# A Nanobody on a DUF1801 Domain: Questions and Answers on Its Interface

What is the target? It is a DUF1801 domain-containing protein from Caulobacteraceae, and the sequence shown may be only one domain of it.

Target sequence: MTDFAALRDALILRLRRAAPGMRTVGEGEGGVSLTSDWRSPLKPDAPMWFGGVRVGKAYVSYHLMPVYTHPALAAKISPALRRRMQGKSCFNFKAHDEALFDELEALTREGAALYGQPYPGG

Where does the binder sit? The site combines helix residues (M65, Y68, T69, P71, A72), strand residues (M48, W49) and loop residues (W38, S40, P41, L42, K43, K88, S89, Y119, P120, G121, G122). Much of it is greasy or aromatic, with positive charge at K43 and K88.

What is the binder? It is a nanobody, which reaches its target through three loops, CDR1, CDR2 and CDR3. Numbering simply runs along each chain and follows no antibody scheme.

Starting binder sequence: QVQLQESGGGLVQPGGSLRLSCIASGRTSSIMEMGWFRQVPGKERTFVSGIFPEVGITYYVNSVKGRFTISRDRAKNTVYLQMNSLKPEDTAVYYCAASTFTSSLIYWGQGTQVTVSS

Structure prediction before any mutation:
């Protein structure tokens, strides 16, 4: 339990400092969820989810929606970090990994900047 | 390009249930969001429910919260709309819609009629 709490907190720190403009829409022992001012074409009156950290039974997951919505960002994911992916936007960890967390933070910072653009293309 | 095909519409009594399906084809890997709109004759299409299939995040218009559930089968590129506790006011043509991360265009299906008769 305490290993996941520390792991959760380390990932939340990376997420928040890389994307300080995102708003918290959920927070607690299970993690954090962030939303953005970016709007999807289907529902332009609702903010688009940005990502978050979630404590699960077997791992702590780091969710980063920009890697799903922006293929050029996804293309930058290293093989080592890609081995931690589930789906197109979720990264699972059972232990701290400073190098992978550094990469996640960089991806998050770039993703946050992309969300500040008009509709993501190309 | 993305093509959408709805099914599952029909006639049902108030309080009844229907399940709509929408199968996506074409460049489905570019789909960012899928959802359902509905249209009553003489009115504009209105949003009902949406989902981001990769992450399972869902949205609903207030009038259907608690009664309608959107879900997906990622392997089949299909989204579903489970409609419970149907009311006459839910009578409409229901359209599947999709957006992609490559364009601002909304892709539409052909529509499927849902009629809730008293």
């Amino acid at each position: 339990m305490t290993d996941f709490a520390a792991l959760r907190d380390a990932l939340i720190l990376r997420l928040r400092r890389a994307a300080p403009g995102m708003r918290t829409v959920g927070e607690g022992e299970g993690g954090v969820s962030l939303t953005s001012d970016w709007r999807s074409p289907l529902k332009p009156d609702a903010p688009m989810w940005f990502g978050g950290v979630r404590v699960g039974k077997a791992y702590v997951s780091y969710h980063l929606m920009p890697v799903y919505t922006h293929p050029a960002l996804a293309a930058k994911i290293s093989p080592a970090l890609r081995r931690r992916m589930q789906g197109k936007s979720c990264f699972n960890f059972k232990a701290h990994d400073e190098a992978l967390f550094d990469e996640l933070e960089a991806l998050t910072r770039e993703g946050a900047a992309l969300y500040g653009q008009p509709y993501p293309g190309g | 390009q993305v093509q959408l095909q709805e099914s599952g519409g029909g006639l049902v009594q108030p309080g009844g249930s229907l399940r709509l399906s929408c199968i996506a084809s074409g460049r489905t890997s570019s789909i960012m969001e899928m959802g359902w709109f509905r249209q009553v004759p003489g009115k504009e299409r209105t949003f009902v429910s949406g989902i981001f299939p990769e992450v399972g995040i869902t949205y609903y218009v207030n009038s259907v919260k608690g009664r309608f559930t959107i879900s997906r089968d990622r392997a089949k590129n299909t989204v579903y709309l489970q409609m419970n506790s149907l009311k006459p006011e839910d009578t409409a043509v229901y359209y599947c819609a999709a957006s992609t991360f490559t364009s601002s265009l909304i892709y539409w299906g052909q529509g499927t009629q849902v009629t809730v008769s008293s």

How far can the answers be trusted? Structures and binding effects here are all computed, and experiments might show something different. Each design is compared with the parent sequence, the best so far by prediction. Only a design predicted to bind better replaces it.

## CDR1 and the base of CDR3, facing S40, L42 and Y68

In CDR1, the binder's E33 hydrogen-bonds to the target's S40 and rests against L42. Is E33→W a neutral change as far as predicted binding goes?

No, it is predicted to be strongly detrimental. The binder no longer has a clear placement on the target. Tryptophan is much bulkier and lacks glutamate's negative charge, which probably suits this spot poorly.

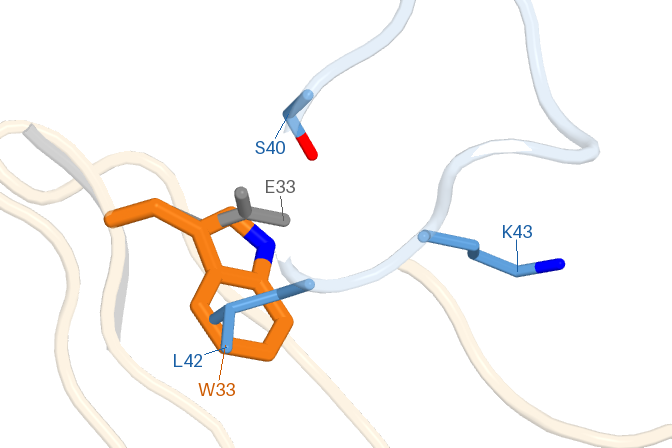
Close-up of E33→W laid onto the earlier design's pose, with the old side chain in gray, the new one in orange and the target's S40, L42 and K43 in blue. Only one of the repeated predictions is pictured each time, with dashes for its possible hydrogen bonds; some don't hold up in repeat predictions, and the text doesn't count them.

The same E33, with the same two partners, can also lose its side chain altogether. Is the E33→G design predicted to bind the target more tightly than the parent sequence?

No; predicted binding is weaker. Again the modelled complex is uncertain. Glycine has no side chain to offer S40 or L42, a likely reason for the loss.

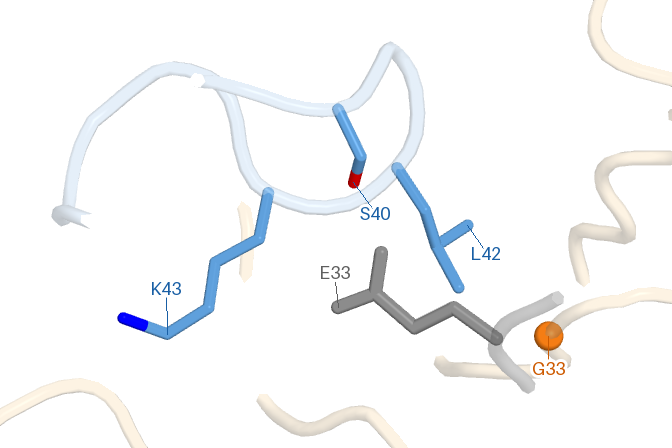
Close-up of E33→G, with the target's S40, L42 and K43.

At the start of CDR3, the binder's S99 sits against the target's P41. Briefly: S99→M and predicted binding?

The substitution impairs it. No reliable placement emerges, so there are no new contacts to read. Methionine is greasy enough for proline, so its greater size is the likelier problem.

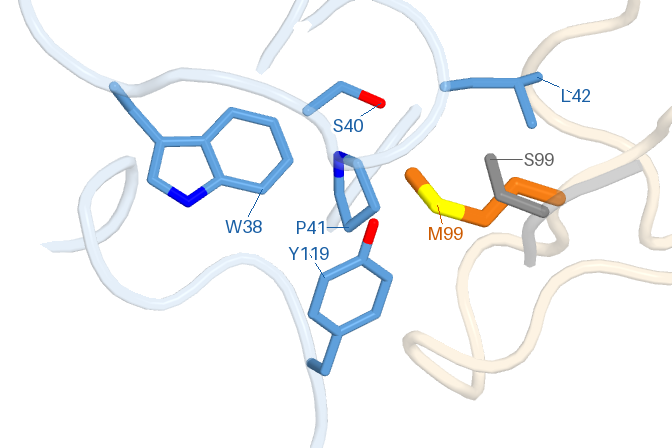
Close-up of S99→M, with the target's W38, S40, P41, L42 and Y119.

M32 in CDR1 lies among the target's W38, Y68, T69 and Y119, and its backbone hydrogen-bonds to Y68. Is predicted binding gained or reduced with M32→E?

Reduced. The prediction loses its grip on where the binder sits. A charged side chain is probably a poor replacement for a greasy one among so many aromatic neighbors.

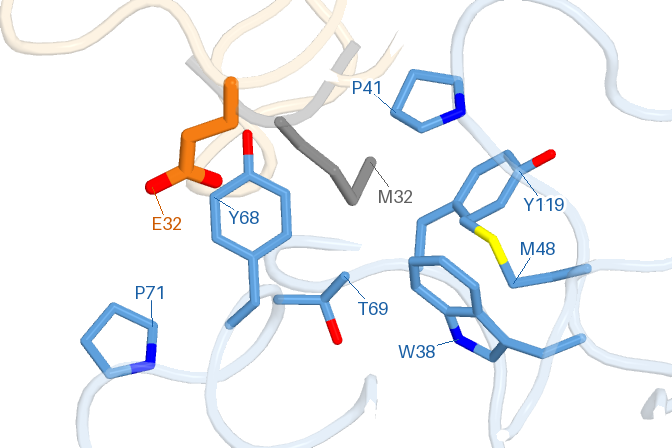
Close-up of M32→E, with the target's W38, P41, M48, Y68, T69, P71 and Y119.

Two CDR1 positions change together next. I31 only grazes the target's Y68, while E33 makes its usual contacts with S40 and L42. Is I31→L + E33→G neutral for predicted binding?

No, the pair is predicted to be strongly detrimental, again without a dependable pose. E33→G alone, made in the same parent sequence, is predicted to do less harm, so I31→L may add to the damage. The contacts don't show how.

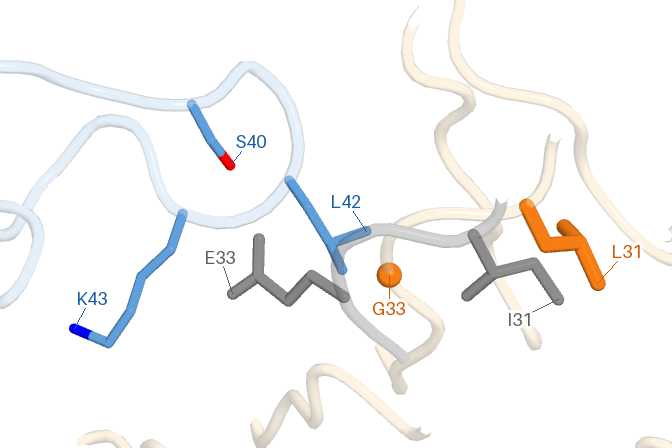
Close-up of I31→L + E33→G, with the target's S40, L42 and K43.

A97, at the base of CDR3, has only a light touch on the target's L42. With respect to the target, is the A97→I design predicted to bind more tightly than the parent sequence?

No; predicted binding is much weaker, and the binder's position becomes unclear. Isoleucine is greasy like alanine, so the likelier trouble is its extra bulk.

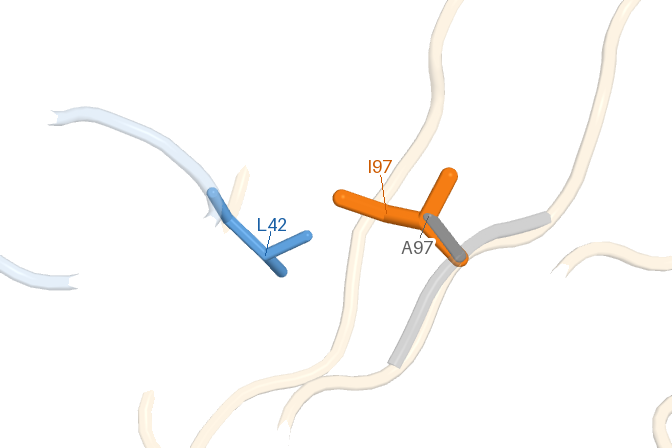
Close-up of A97→I laid onto the earlier design's pose, with the target's L42.

What if the larger side chain at the same position, beside L42, is a polar ring? Briefly: A97→H and predicted binding?

It impairs it, though less severely than isoleucine does. The pose is once more unsettled. Both replacements are larger than alanine, which fits the idea that space is short here.

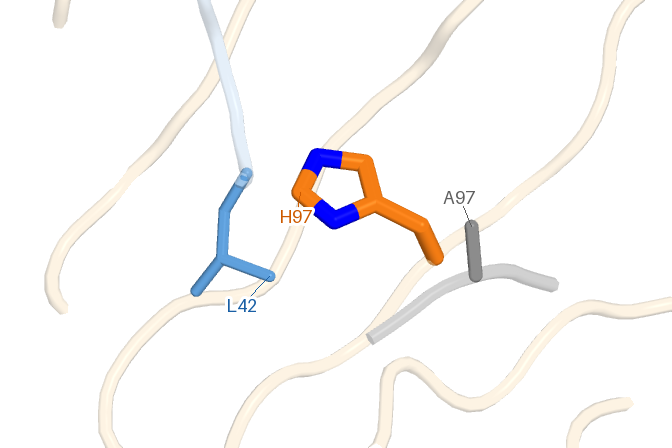
Close-up of A97→H, with the target's L42.

S29, also in CDR1, has no lasting contact with the target. Is predicted binding gained or reduced with S29→N?

Neither; it is essentially unchanged, and the parent sequence stays. N29 makes no lasting contact either, though S99 now also reaches the target's L42. One small polar residue replaces another away from the interface, so little change is unsurprising.

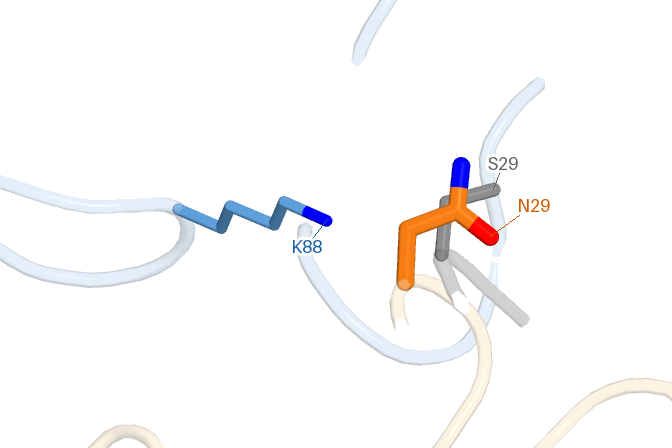
Close-up of S29→N, with the target's K88.

## The CDR3 tip and CDR2, facing P71, Y119 and Y68

Near the tip of CDR3, T102 brushes the target's Y119 and P120, and S104 brushes P41 and Y119. Is T102→Y + S104→G a neutral change for predicted binding?

No, it is predicted to be beneficial, and both substitutions enter the parent sequence. Y102 now rests on the target's P71, its side chain hydrogen-bonds to the backbone of A72, and its own backbone bonds to Y119. G104 still only grazes its surroundings. S99 gains contact with L42, while T100 gives up its backbone bond to Y119. Tyrosine's larger aromatic surface may help, but this design cannot separate the two substitutions.

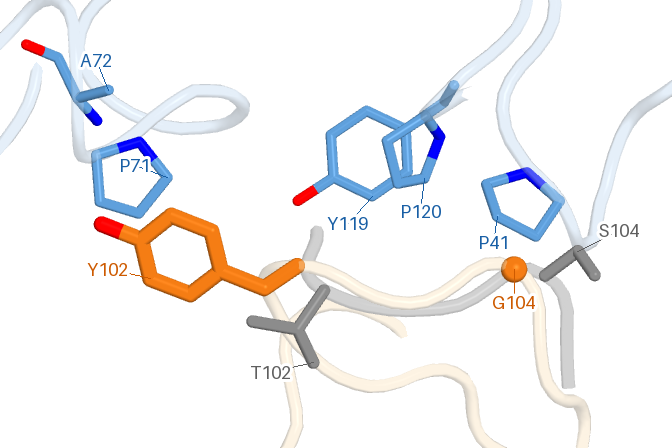
Close-up of T102→Y + S104→G, with the target's P41, P71, A72, Y119 and P120.

In CDR2, E54 lies against the target's Y68. Is the E54→G design predicted to bind more tightly than the parent sequence?

Yes, tighter binding is predicted, and G54 is carried forward. Its backbone now hydrogen-bonds to Y68, while Y102 loses its backbone bond to Y119. Removing a bulky charged side chain may let the loop itself meet the target.

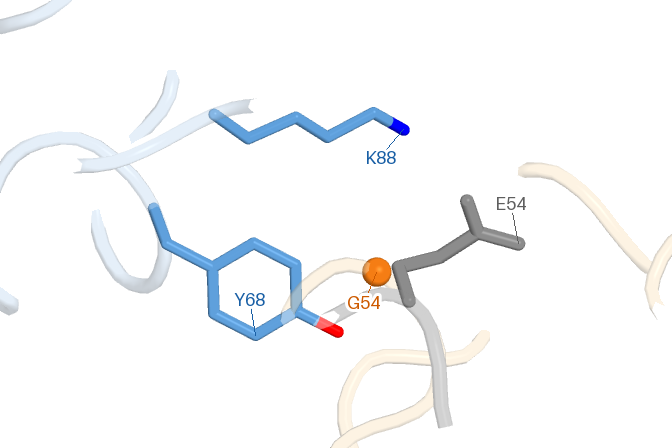
Close-up of E54→G, with the target's Y68 and K88.

## Across the site, from L42 to the M65 helix

E33 still bonds to the target's S40 and touches L42, and S99 now rests on both P41 and L42. Briefly: E33→K + S99→F and predicted binding?

The pair impairs it severely, and the binder has no trustworthy placement. Lysine reverses the charge at 33, in a region that includes the target's K43, and phenylalanine adds bulk at 99. Either could contribute, and the pair doesn't say which matters more.

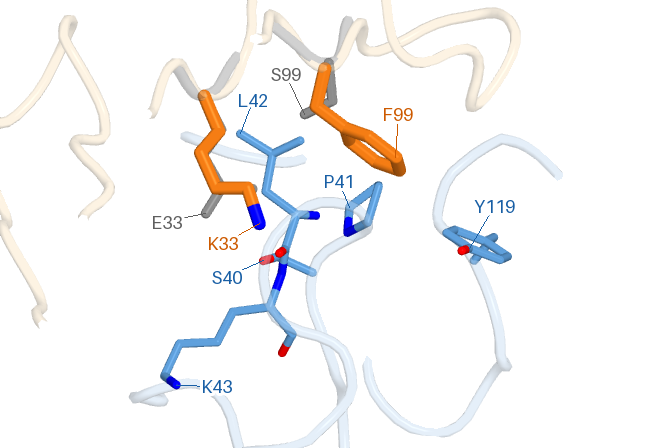
Close-up of E33→K + S99→F laid onto the earlier design's pose, with the target's S40, P41, L42, K43 and Y119.

F52 in CDR2 is a broad anchor, touching the target's S40, M48, M65 and Y68. Is predicted binding gained or reduced with F52→V?

Reduced, by a large margin, with no clear pose left. Valine is greasy too, but it is smaller and lacks the aromatic ring, so it probably covers too little of this surface.

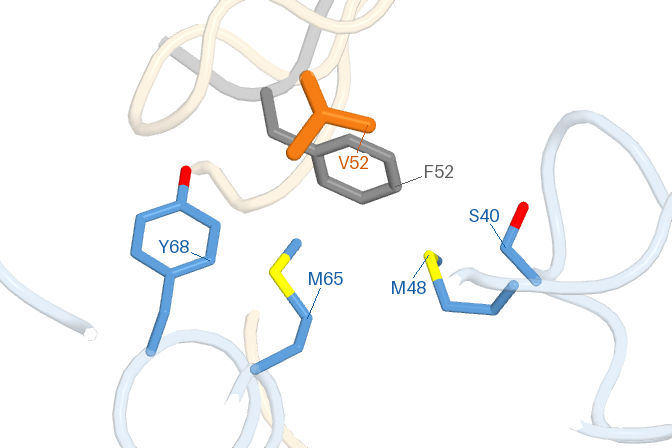
Close-up of F52→V, with the target's S40, M48, M65 and Y68.

G35 in CDR1 just reaches the target's L42, while S99 sits on P41 and L42. Is G35→L + S99→D neutral as far as predicted binding goes?

No, it is predicted to be detrimental. L35 gains contact with L42 and K43, M32 gains Y68, and Y59's side chain bonds to the backbone of W49. Yet D99 keeps only L42, I106 leaves P41, and E33 loses both S40 and L42. Losing E33's contacts may outweigh the gains, though the blame can't be divided between the substitutions.

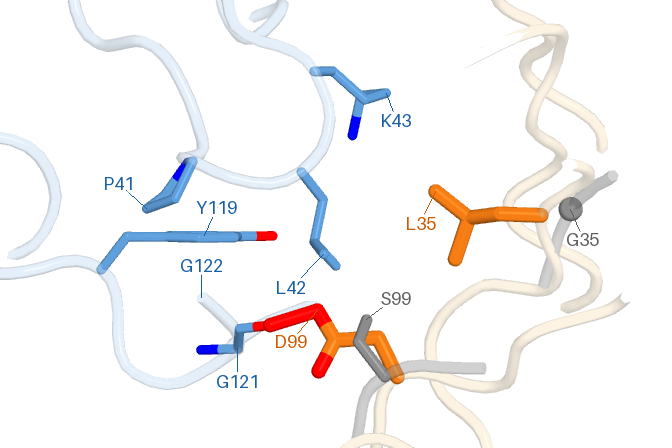
Close-up of G35→L + S99→D, with the target's P41, L42, K43, Y119, G121 and G122.

Y102, now part of the parent sequence, lies on the target's P71 and bonds through its side chain to the backbone of A72. Is the Y102→E design predicted to bind more tightly than the parent sequence?

No, predicted binding is essentially unchanged. E102 has no lasting contact with the target, while A97 gains one with L42. The contacts don't explain why losing tyrosine's partners costs so little here.

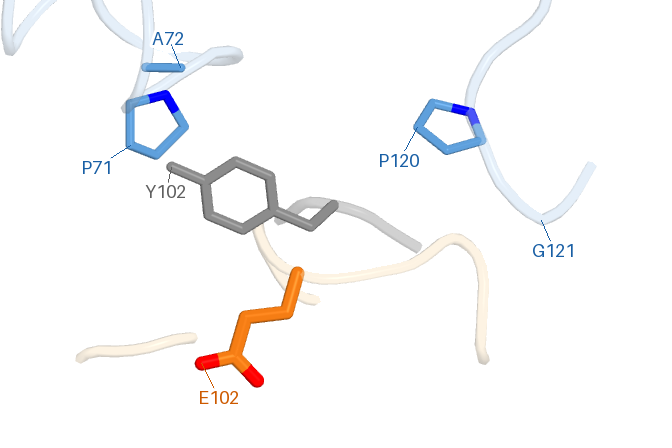
Close-up of Y102→E, with the target's P71, A72, P120 and G121.

V55 in CDR2 rests on the target's M65 and Y68. Briefly: V55→I and predicted binding?

It improves it, and I55 joins the parent sequence. The new side chain keeps both partners. M32 gains contact with P41, and Y102 exchanges its side-chain bond to A72 for a backbone bond to Y119. Isoleucine is slightly larger and greasier than valine, which may suit M65 and Y68.

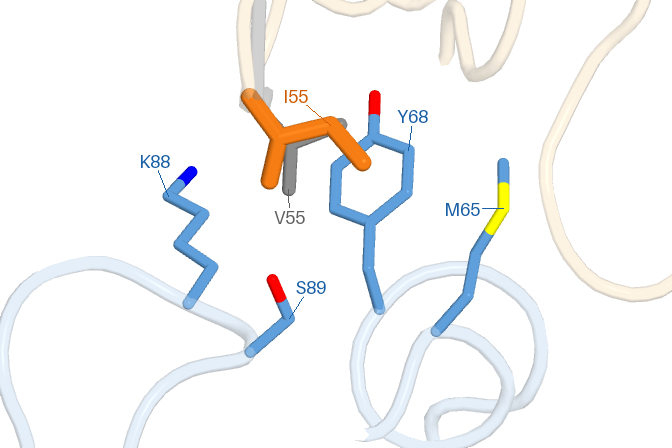
Close-up of V55→I, with the target's M65, Y68, K88 and S89.

Also in CDR2, I57 sits against the target's W49. Is predicted binding gained or reduced with I57→L?

Neither; it is about the same, and isoleucine stays. L57 keeps W49 and adds M65. The two side chains are alike in size and greasiness, which fits the small effect.

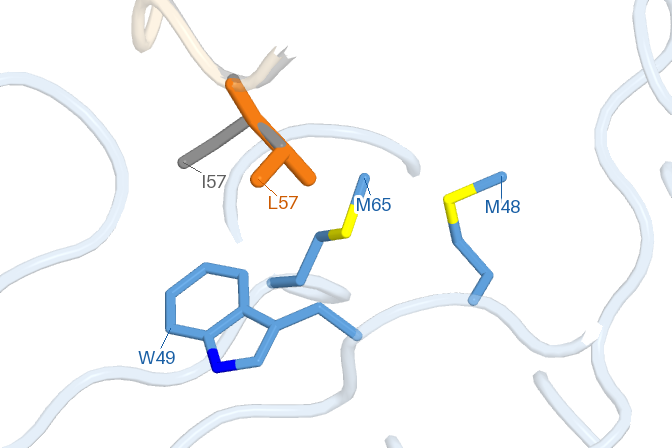
Close-up of I57→L, with the target's M48, W49 and M65.

## CDR3 once more, from its tip to its base

L105, late in CDR3, has no lasting contact with the target. Is L105→D a neutral change for predicted binding?

No, it is predicted to be beneficial, and D105 is carried forward. The aspartate makes no lasting contact either, so the contacts leave this gain unexplained.

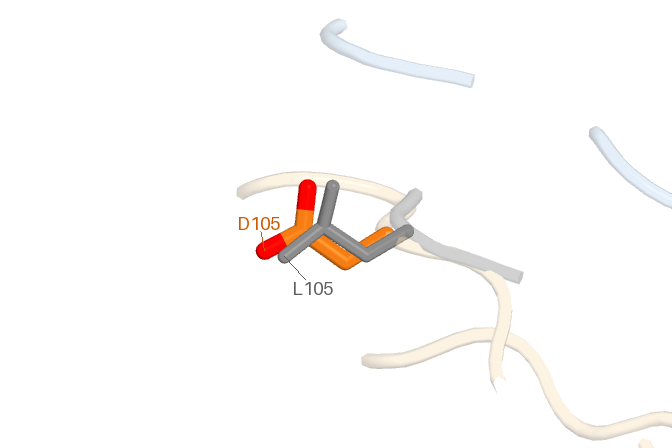
Close-up of L105→D, with no target residue close enough to be drawn.

Y102 now lies on the target's P71, with its backbone bonded to Y119. Is the Y102→T design predicted to bind more tightly than the parent sequence?

No; predicted binding is much weaker. T102 holds no lasting contact. T100 and F101 gain backbone bonds to Y119, but F52 loses T69 and Y59 loses M48. Threonine's smaller, non-aromatic side chain may contribute, but glutamate lost Y102's contacts too, at no clear predicted cost, so that can't be the whole story.

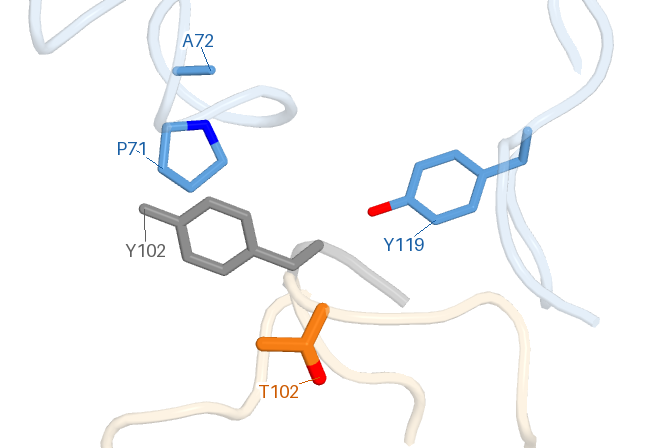
Close-up of Y102→T, with the target's P71, A72 and Y119.

S99 is still against the target's P41 and L42. Briefly: S99→I and predicted binding?

It impairs it badly. I99 keeps both partners, but M32 trades P41 for Y68, F52 loses T69 and Y59 loses M48. A larger side chain may disturb the fit around it, though these shifts hardly account for so large a loss.

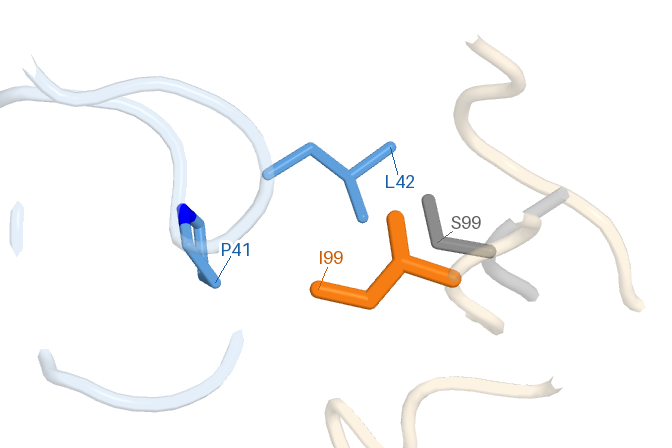
Close-up of S99→I, with the target's P41 and L42.

Which design is best overall? It is the parent sequence carrying T102→Y + S104→G + E54→G + V55→I + L105→D. It is predicted to bind far better than the starting binder, with a confidently modelled interface.

Final binder sequence: QVQLQESGGGLVQPGGSLRLSCIASGRTSSIMEMGWFRQVPGKERTFVSGIFPGIGITYYVNSVKGRFTISRDRAKNTVYLQMNSLKPEDTAVYYCAASTFYSGDIYWGQGTQVTVSS

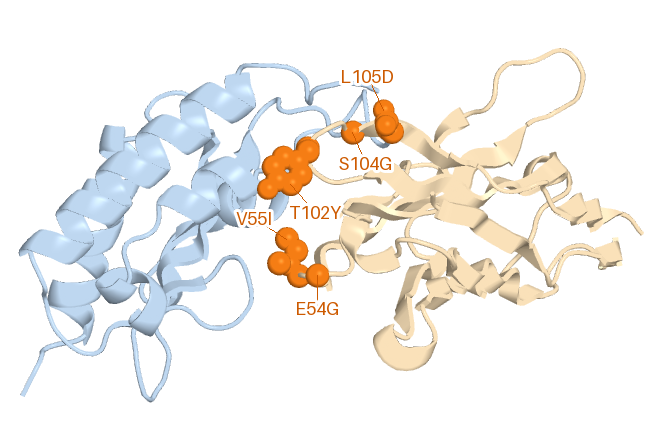
The whole final complex, with the target in pale blue, the binder in pale orange and the side chains that differ from the start as orange spheres.

## What this target wants from a binder

Which positions carry the interface? The predictions favor F52 as a broad aromatic anchor on S40, M48, M65, Y68 and T69, and E33 as the polar partner of S40 beside L42. M32 serves best as a greasy residue near P41, T69 and Y119.

What should fill the rest of CDR2? The predictions favor glycine at 54, where the backbone meets Y68, and isoleucine at 55 against M65 and Y68. At 57, isoleucine and leucine look interchangeable against W49.

What suits CDR3? Small residues are favored at 97 and 99, beside P41 and L42. Tyrosine at 102 is a sound choice: threonine is predicted to be much worse, though glutamate came out level in an earlier parent sequence. The share of S104→G was never isolated, and the benefit of D105 is unexplained.

What is best avoided? The predictions disfavor bulk at 97 and 99, a negative charge at 32, a trimmed side chain at 52, and every replacement tried at 33. The evidence on phenylalanine or aspartate at 99, lysine at 33 and leucine at 31 or 35 comes only from paired substitutions, so those lessons stay tentative.